The binder covered a broad surface of its target, a PH domain-containing protein from Actinomycetes. That surface included a helix rich in aromatic and other nonpolar side chains, an acidic loop carrying a tryptophan, and further helical patches where small hydrophobic residues sat among charged ones.

The target sequence: MAEHQGNEDSRNDWTAGLERAKKQFRAWASAHPGEGPWDELAYWDPLPTAREVLRSRYGPQTRTVGDGRWEDRSRLNVPGPFYAGVTDDGLNGPYYLPEHVLLSDLNHECVFRQPANPREVAALIEIAGGEPAGGYAWDGDQRWTPESVRAWWADRGFVRTWIAAELADRASDNEPDALQAYAAYLDGGLEDYLRGYLFWLLEHREPRLGERLPAVG

The starting design, a 67-residue minibinder: MSREEIEAIFEYFKEETRAKPNARIVEVGDVVIFTLPIENSKGNPVWFYVTLYPDGILKFKLEPIPQ

This is the structural model for those sequences.
Amino acid sequence: MAEHQGNEDSRNDWTAGLERAKKQFRAWASAHPGEGPWDELAYWDPLPTAREVLRSRYGPQTRTVGDGRWEDRSRLNVPGPFYAGVTDDGLNGPYYLPEHVLLSDLNHECVFRQPANPREVAALIEIAGGEPAGGYAWDGDQRWTPESVRAWWADRGFVRTWIAAELADRASDNEPDALQAYAAYLDGGLEDYLRGYLFWLLEHREPRLGERLPAVG
Amino acid sequence: MSREEIEAIFEYFKEETRAKPNARIVEVGDVVIFTLPIENSKGNPVWFYVTLYPDGILKFKLEPIPQ
Repeated sequence: MAEHQGNEDSRNDWTAGLERAKKQFRAWASAHPGEGPWDELAYWDPLPTAREVLRSRYGPQTRTVGDGRWEDRSRLNVPGPFYAGVTDDGLNGPYYLPEHVLLSDLNHECVFRQPANPREVAALIEIAGGEPAGGYAWDGDQRWTPESVRAWWADRGFVRTWIAAELADRASDNEPDALQAYAAYLDGGLEDYLRGYLFWLLEHREPRLGERLPAVG
Repeated sequence: MSREEIEAIFEYFKEETRAKPNARIVEVGDVVIFTLPIENSKGNPVWFYVTLYPDGILKFKLEPIPQ
């Protein structure tokens, strides 16, 4: 039988919904000719997606999910909107999301790679919502300044030293692959991310494709 | 949004972007995320994300596929 049978709701709306989606895509592509679906932005603001995921998943209880405190964070948290402060030492984040979360030098979780797409945002929020002690936050844009981002970057050797010590420690709770991913990021894409983040903090908009970005260092 | 509507929009984006295998629908509450492995204008592999909100708004994002 064709899929046109049976369900009253599906008969009513699916073609109209499809046409609305096409219209939105075409409008988006037209508004971003150098930044369309075929090219990526230097910085993508994850917070609009995060707010909608939080609202959808937790409703009026979103405040209790994002209860991390800025002063409690390890300096191993990479600058950006998300960070962890005091969390349970139960390794839930490092186990399920080792591409973004490690157990820090304070024996609390930390975010070493900011979410860069809606799937990663949803995954990180799921980790934050599943953390028994809480401790995650996403108010980093109100906490970081261009000056403190640059200061963190200037002092990033602390991170290299910590990673080397963790890799040498047979008792470390962090997986070697995750530690190596942080090290590779620190020496690879992180500088470009922070340049985009600085633009974001300074200009309050996402940069256009090819737009000059501020230096982080 | 009905399942048939979601699937129709997903098929449209798969065809429009010439998505490679392993395109997926991810549902988080009433937010729907399509993840589509495609090639950018330079022929490089990228993820194309289409986020569908319950009010019918769509948002779009591209990201390089890690190597």

The binder's helix lay along target residues W14, L18, A21 and F25, while its strands reached the target's W38 loop, the helix around V53 and the patch around P118. All structures and binding effects described here were computed, and none has been tested experimentally. Each trial made substitutions in the running best, the top-ranked binder up to that point.

Trial 1 made I57Y/L62Q in the fourth strand, where I57 grazed target Q24 and L62 rested on target W38. The variant ranked far worse than the starting design and could not be placed reliably on the target. Putting a polar amide against the tryptophan may have been costly, though the bulky tyrosine could also have contributed.

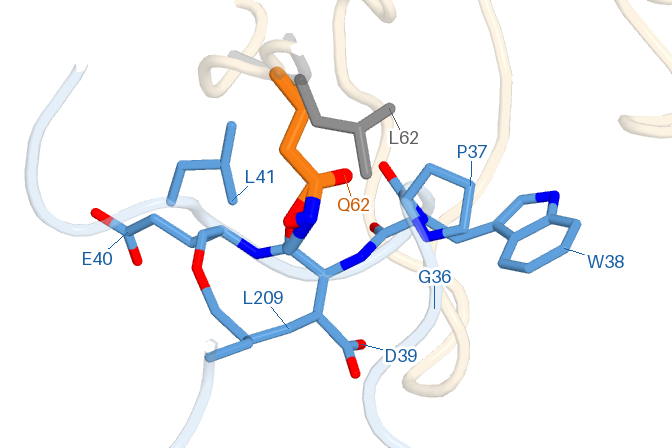
L62Q beside target W38, D39 and E40, with the old side chain in gray, the new one in orange and target residues in blue. Throughout, dashed lines are the polar contacts of just the one model drawn; the text follows the consensus of the predictions, so the two can differ.

Trial 2 combined Y12F in the helix with V31I in the second strand. Y12 lay against target L18 and K22, and V31 only brushed target E52, V53 and S56. The modelled interaction got much stronger, and this became the running best. F12 kept the tyrosine's contacts and added target F25, while I31 settled against the residues valine had hardly reached. Binder V28 also gained a backbone hydrogen bond to target S56 and contact with R57. A less polar ring and a slightly longer side chain probably improved the fit, but their shares cannot be separated.

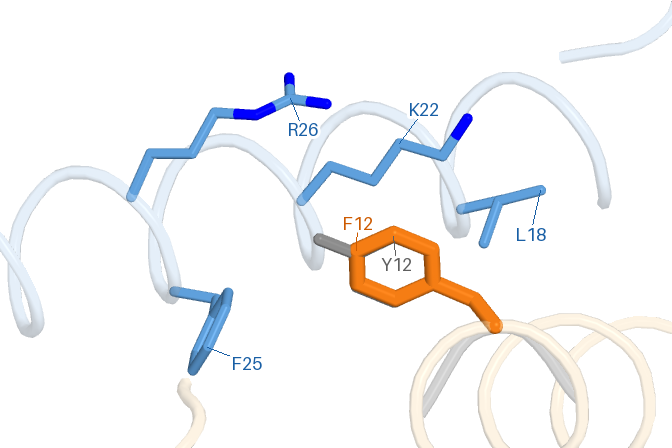
Y12F among target L18, K22, F25 and R26.

Trial 3 tried V28I/T35I. In the first strand, V28 touched target V53, R57 and A122 and bonded to S56; in the second, T35 skimmed target R119. The pair scored far below the running best. I35 now leaned on R119, but I28 retained only V53 and A122, and binder D30 and I31 each lost a contact with target S56. Extra bulk may have pried this edge of the sheet away.

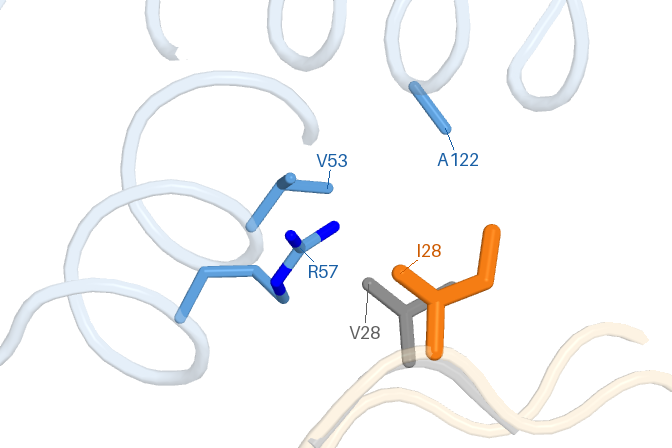
V28I with target V53, R57 and A122.

Trial 4, V28I/K61E, paired the same valine substitution with a charge reversal in the fourth strand, where K61 lay against target W44 and P118. It ranked far worse. The binder shifted, neither new residue held a steady contact, and binder D30 lost its salt bridge to target R55 and its hydrogen bonds to S56. Both V28I variants had now fared badly, suggesting limited room there, although neither isolated the substitution.

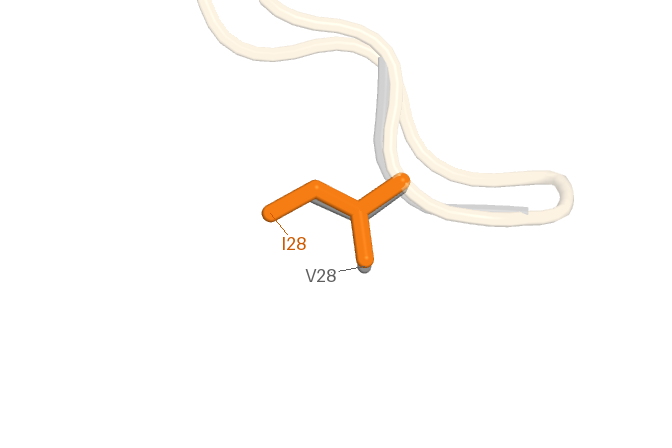
V28I with the old binder laid onto the new pose and no target residue near enough to draw.

In trial 5, I33V/L58F, the second strand's I33 had touched target P118, while the fourth strand's L58 had met target A21 and Q24, with a backbone hydrogen bond to the latter. The result fell far below the running best, with no dependable binding arrangement. Valine may have been too short to reach the proline, or phenylalanine too large to sit against the helix.

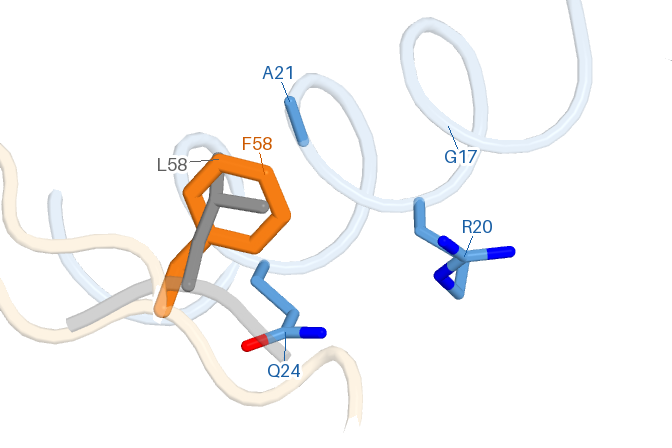
L58F near target G17, R20, A21 and Q24.

Trial 6 changed the same two contact residues with I33P/L58R. It too ranked far worse, and its placement was uncertain. Proline removes a backbone hydrogen bond donor and tends to distort strands, while arginine would bring positive charge near target R20. Either could account for the result.

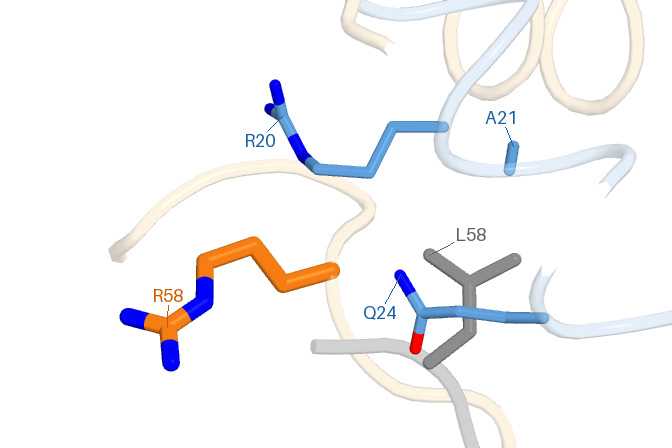
L58R laid onto the earlier design's pose, beside target R20, A21 and Q24.

Trial 7 introduced N40D/Y49F. The second strand's N40 rested on target W38, and the third strand's Y49 lay against target N117 and P118, hydrogen bonding to N117. The modelled interaction became much weaker. D40 touched target E35 instead of W38, F49 had no stable partner, and hydrogen bonds to target S56 disappeared. A negative charge beside the target's acidic loop was a plausible cause.

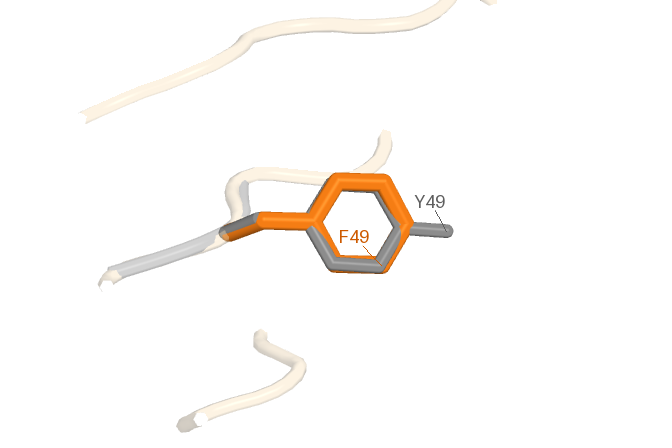
Y49F with the old binder superimposed on the new pose and no target residue within drawing distance.

Trial 8, Y49F/P66R, again replaced the tyrosine that bonded to target N117, this time along with a loop proline that had no steady contact. It ranked better, and both substitutions were carried forward. F49 lay against target N117, P118 and R119, and binder K61 gained a hydrogen bond to the backbone of target A116. The tyrosine hydroxyl thus appeared dispensable, pointing toward N40D as the problem in trial 7. R66 found no lasting partner, but an effect of its charge or flexibility could not be excluded.

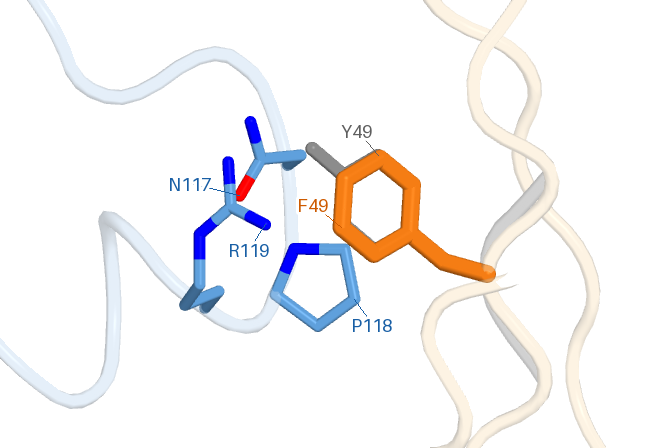
Y49F with target N117, P118 and R119.

Trial 9 made A8E/E39K. In the binder's helix, A8 sat against target W14, whereas the second strand's E39 made no consistent contact. The design scored below the new running best. E8 left W14 and only grazed target L18, K39 remained unengaged, and binder K61 lost target P118. A small methyl group probably suited the tryptophan better than a carboxylate did.

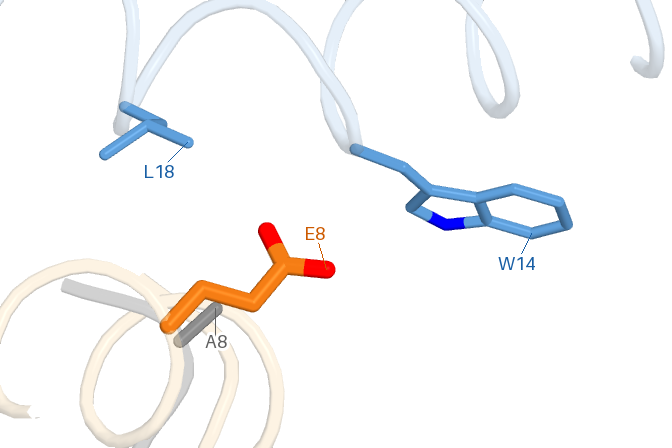
A8E beside target W14 and L18.

Trial 10 tested F12D/D30S. F12 contacted target L18, K22 and F25, and the loop residue D30 formed a salt bridge with target R55 and hydrogen bonds with S56. The modelled interaction weakened sharply. D12 made a salt bridge to K22 but lost F25, while S30 hydrogen bonded to target E52 and S56 but lost R55. The new polar contacts apparently could not replace the aromatic packing and the original charge pair.

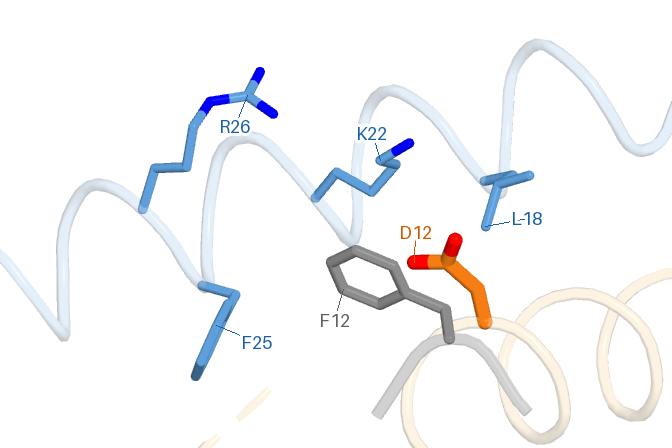
F12D among target L18, K22, F25 and R26.

Trial 11 brought I9L/L58D. The helix residue I9 touched target L18 and A21, and L58 met target A21 and Q24. This variant ranked far worse. L9 kept only L18, and D58 formed a salt bridge with target R20 while giving up Q24, backbone hydrogen bond included. Binder L62 also came off target W38. Once more, a salt bridge seemed a poor exchange for close nonpolar contact.

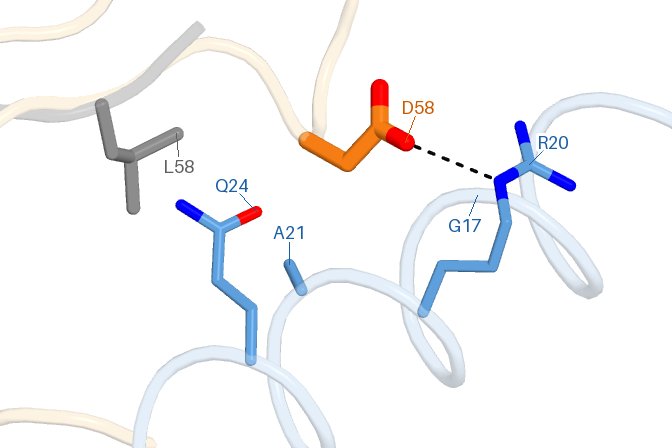
L58D near target G17, R20, A21 and Q24, with the old binder laid onto the new pose.

Trial 12, F12E/I31K, replaced the ring lying on target L18, K22 and F25 and the isoleucine lying on target E52, V53 and S56. It scored far below the running best, and no trustworthy pose emerged. Each new residue had an opposite charge nearby on the target, but the cost of partly burying charged groups may have outweighed any attraction.

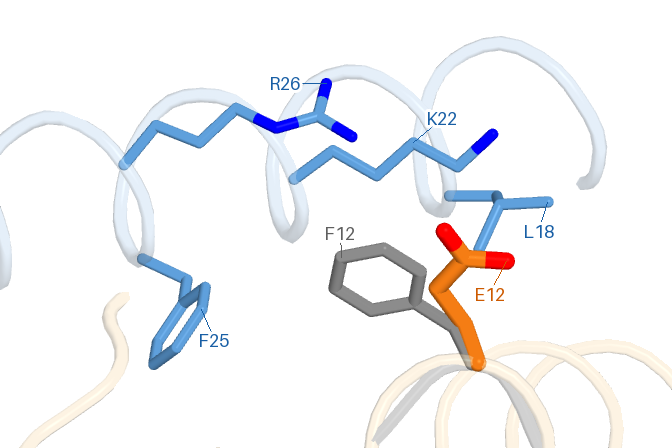
F12E laid onto the earlier design's pose, with target L18, K22, F25 and R26.

Trial 13 applied I9S/F12E to helix neighbors that together covered target L18, A21, K22 and F25. The design ranked far worse and had no well-defined position on the target. Making both side chains polar probably removed much of the hydrophobic face that joined the helices.

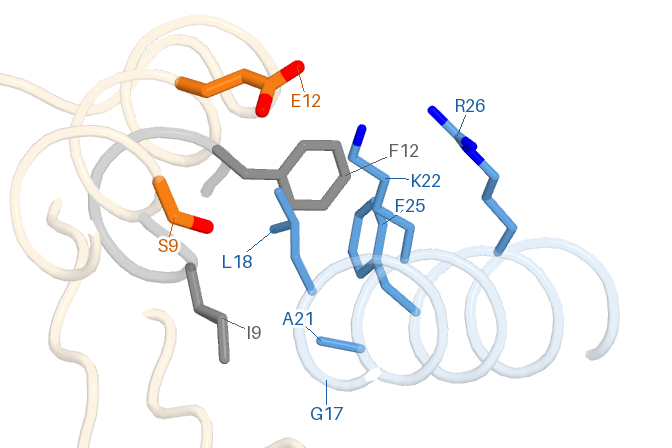
I9S/F12E on the earlier design's pose, near target L18, A21, K22 and F25.

Trial 14 used I31Y/I33Y in the second strand, where I31 met target E52, V53 and S56 and I33 met target P118. It came out far below the running best, without a reliable pose from which to read contacts. Tyrosines may simply have been too large for spaces that accommodated isoleucine.

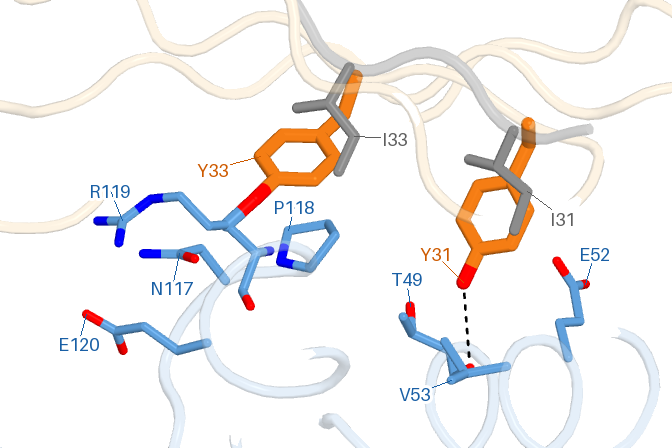
I31Y/I33Y with target residues including E52, V53, P118 and R119.

Trial 15 made S2I/T51V. Near the binder's N-terminus, S2 brushed target W14, and the third strand's T51 lightly touched target P118. The modelled interaction got much weaker. Both new side chains made fuller contact with those partners, and binder K42 gained a salt bridge to target E35. However, binder V28 lost its backbone bond to target S56, and binder D30 its salt bridge to target R55. Those losses may have outweighed the gains, though why they occurred was unclear.

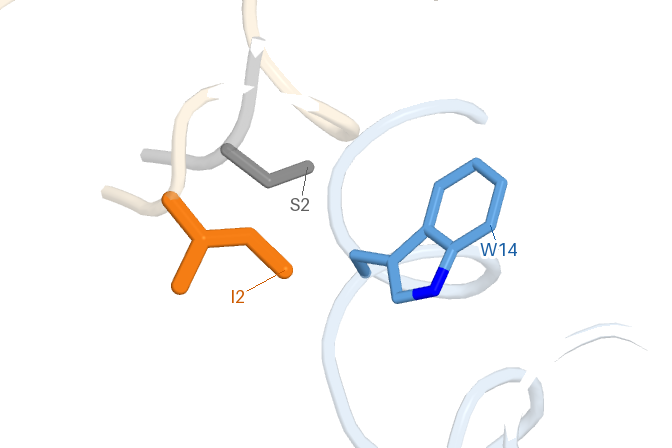
S2I beside target W14.

Trial 16, F12D/Y53N, changed the phenylalanine on target L18, K22 and F25 and a third-strand tyrosine resting on target E52. It ranked far worse. D12 was left with only a salt bridge to K22, and N53 scarcely reached E52. Every variant with an acid at binder position 12 had done badly, consistent with a need for nonpolar packing there, although each carried another substitution.

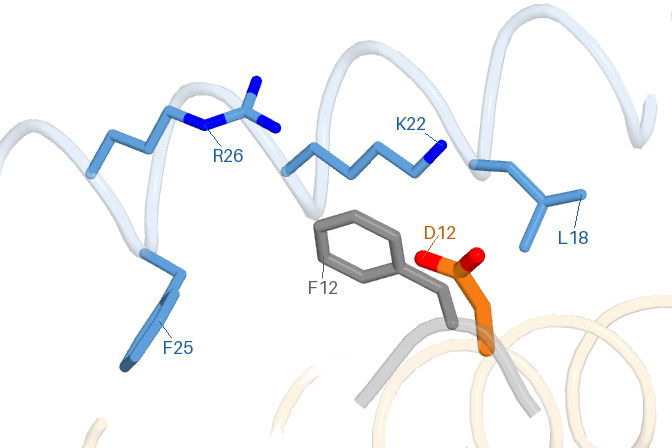
F12D shown with target L18, K22, F25 and R26.

Trial 17 tried I9M/I31H, replacing one isoleucine on target L18 and A21 and another on target E52, V53 and S56. The variant scored far below the running best. M9 preserved its contacts, but H31 held none steadily, the binder shifted, and its V28 lost target S56, R57 and A122. That pattern suggested the polar histidine ring was the greater problem.

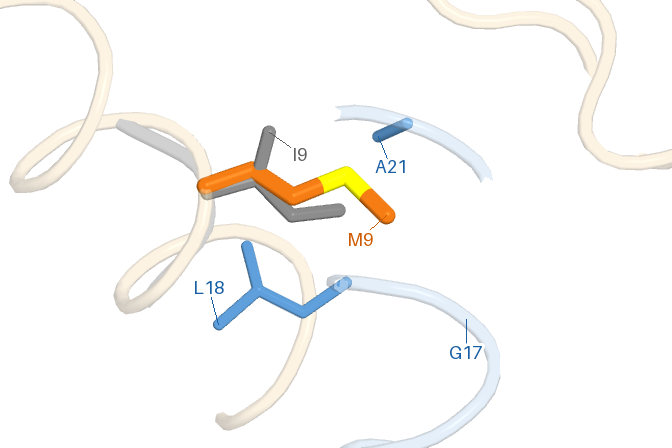
I9M with target G17, L18 and A21, the old binder laid onto the new pose.

Trial 18 made S2W/I57L, at residues that only skimmed target W14 and Q24, respectively. It ranked worse. W2 grazed target D13, and L57 remained in marginal contact with Q24. These small differences did not explain the decline.

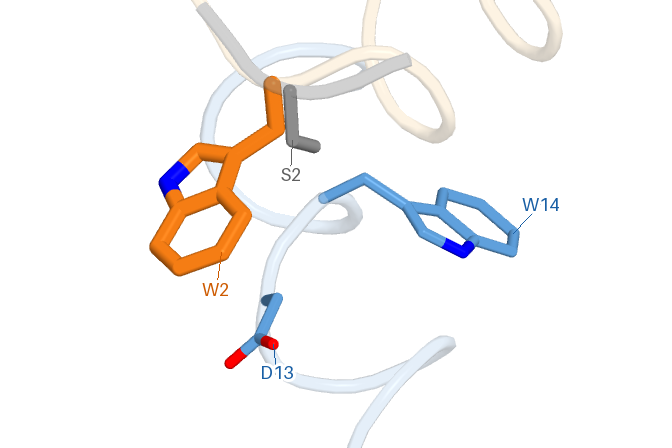
S2W near target D13 and W14.

The best design overall came from trial 8 and carried Y12F/V31I/Y49F/P66R. It ranked far better than the start, and its interface was predicted with confidence.

Its sequence: MSREEIEAIFEFFKEETRAKPNARIVEVGDIVIFTLPIENSKGNPVWFFVTLYPDGILKFKLEPIRQ

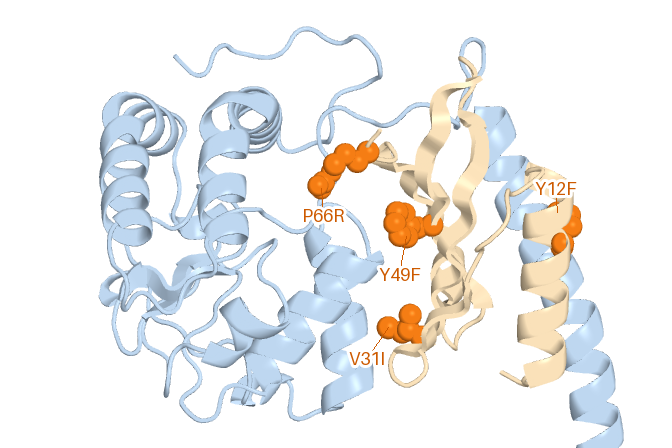
The whole final complex, with the target in pale blue, the binder in pale orange and side chains that differ from the start as orange spheres.

For this target, the predictions favored nonpolar side chains of well-matched size. On the binder's helix, that meant small A8 against target W14, I9 against target L18 and A21, and F12 reaching target F25. On the sheet, it meant V28 and I31 by target V53, I33 and F49 by target P118, L58 by target A21 and Q24, and L62 on target W38. Binder F13, F48 and F60 also met the target's aromatic surface around F25, but were never varied.

The favored designs also kept a set of polar anchors: binder D30 paired with target R55, the binder's V28 backbone bonded to target S56, and its L58 backbone bonded to target Q24. Binder K61 lay along target W44 and P118, and neutral N40 sat beside the target's acidic loop. Because substitutions came in pairs, preferences at single positions remain inferences. Within that limit, the predictions argued against acids at binder positions 8, 12, 40, 58 and 61, against polar replacements for the packed leucines and isoleucines, and against further bulk at 28, 31, 33 and 58. A new salt bridge never made up for disrupted packing in these models.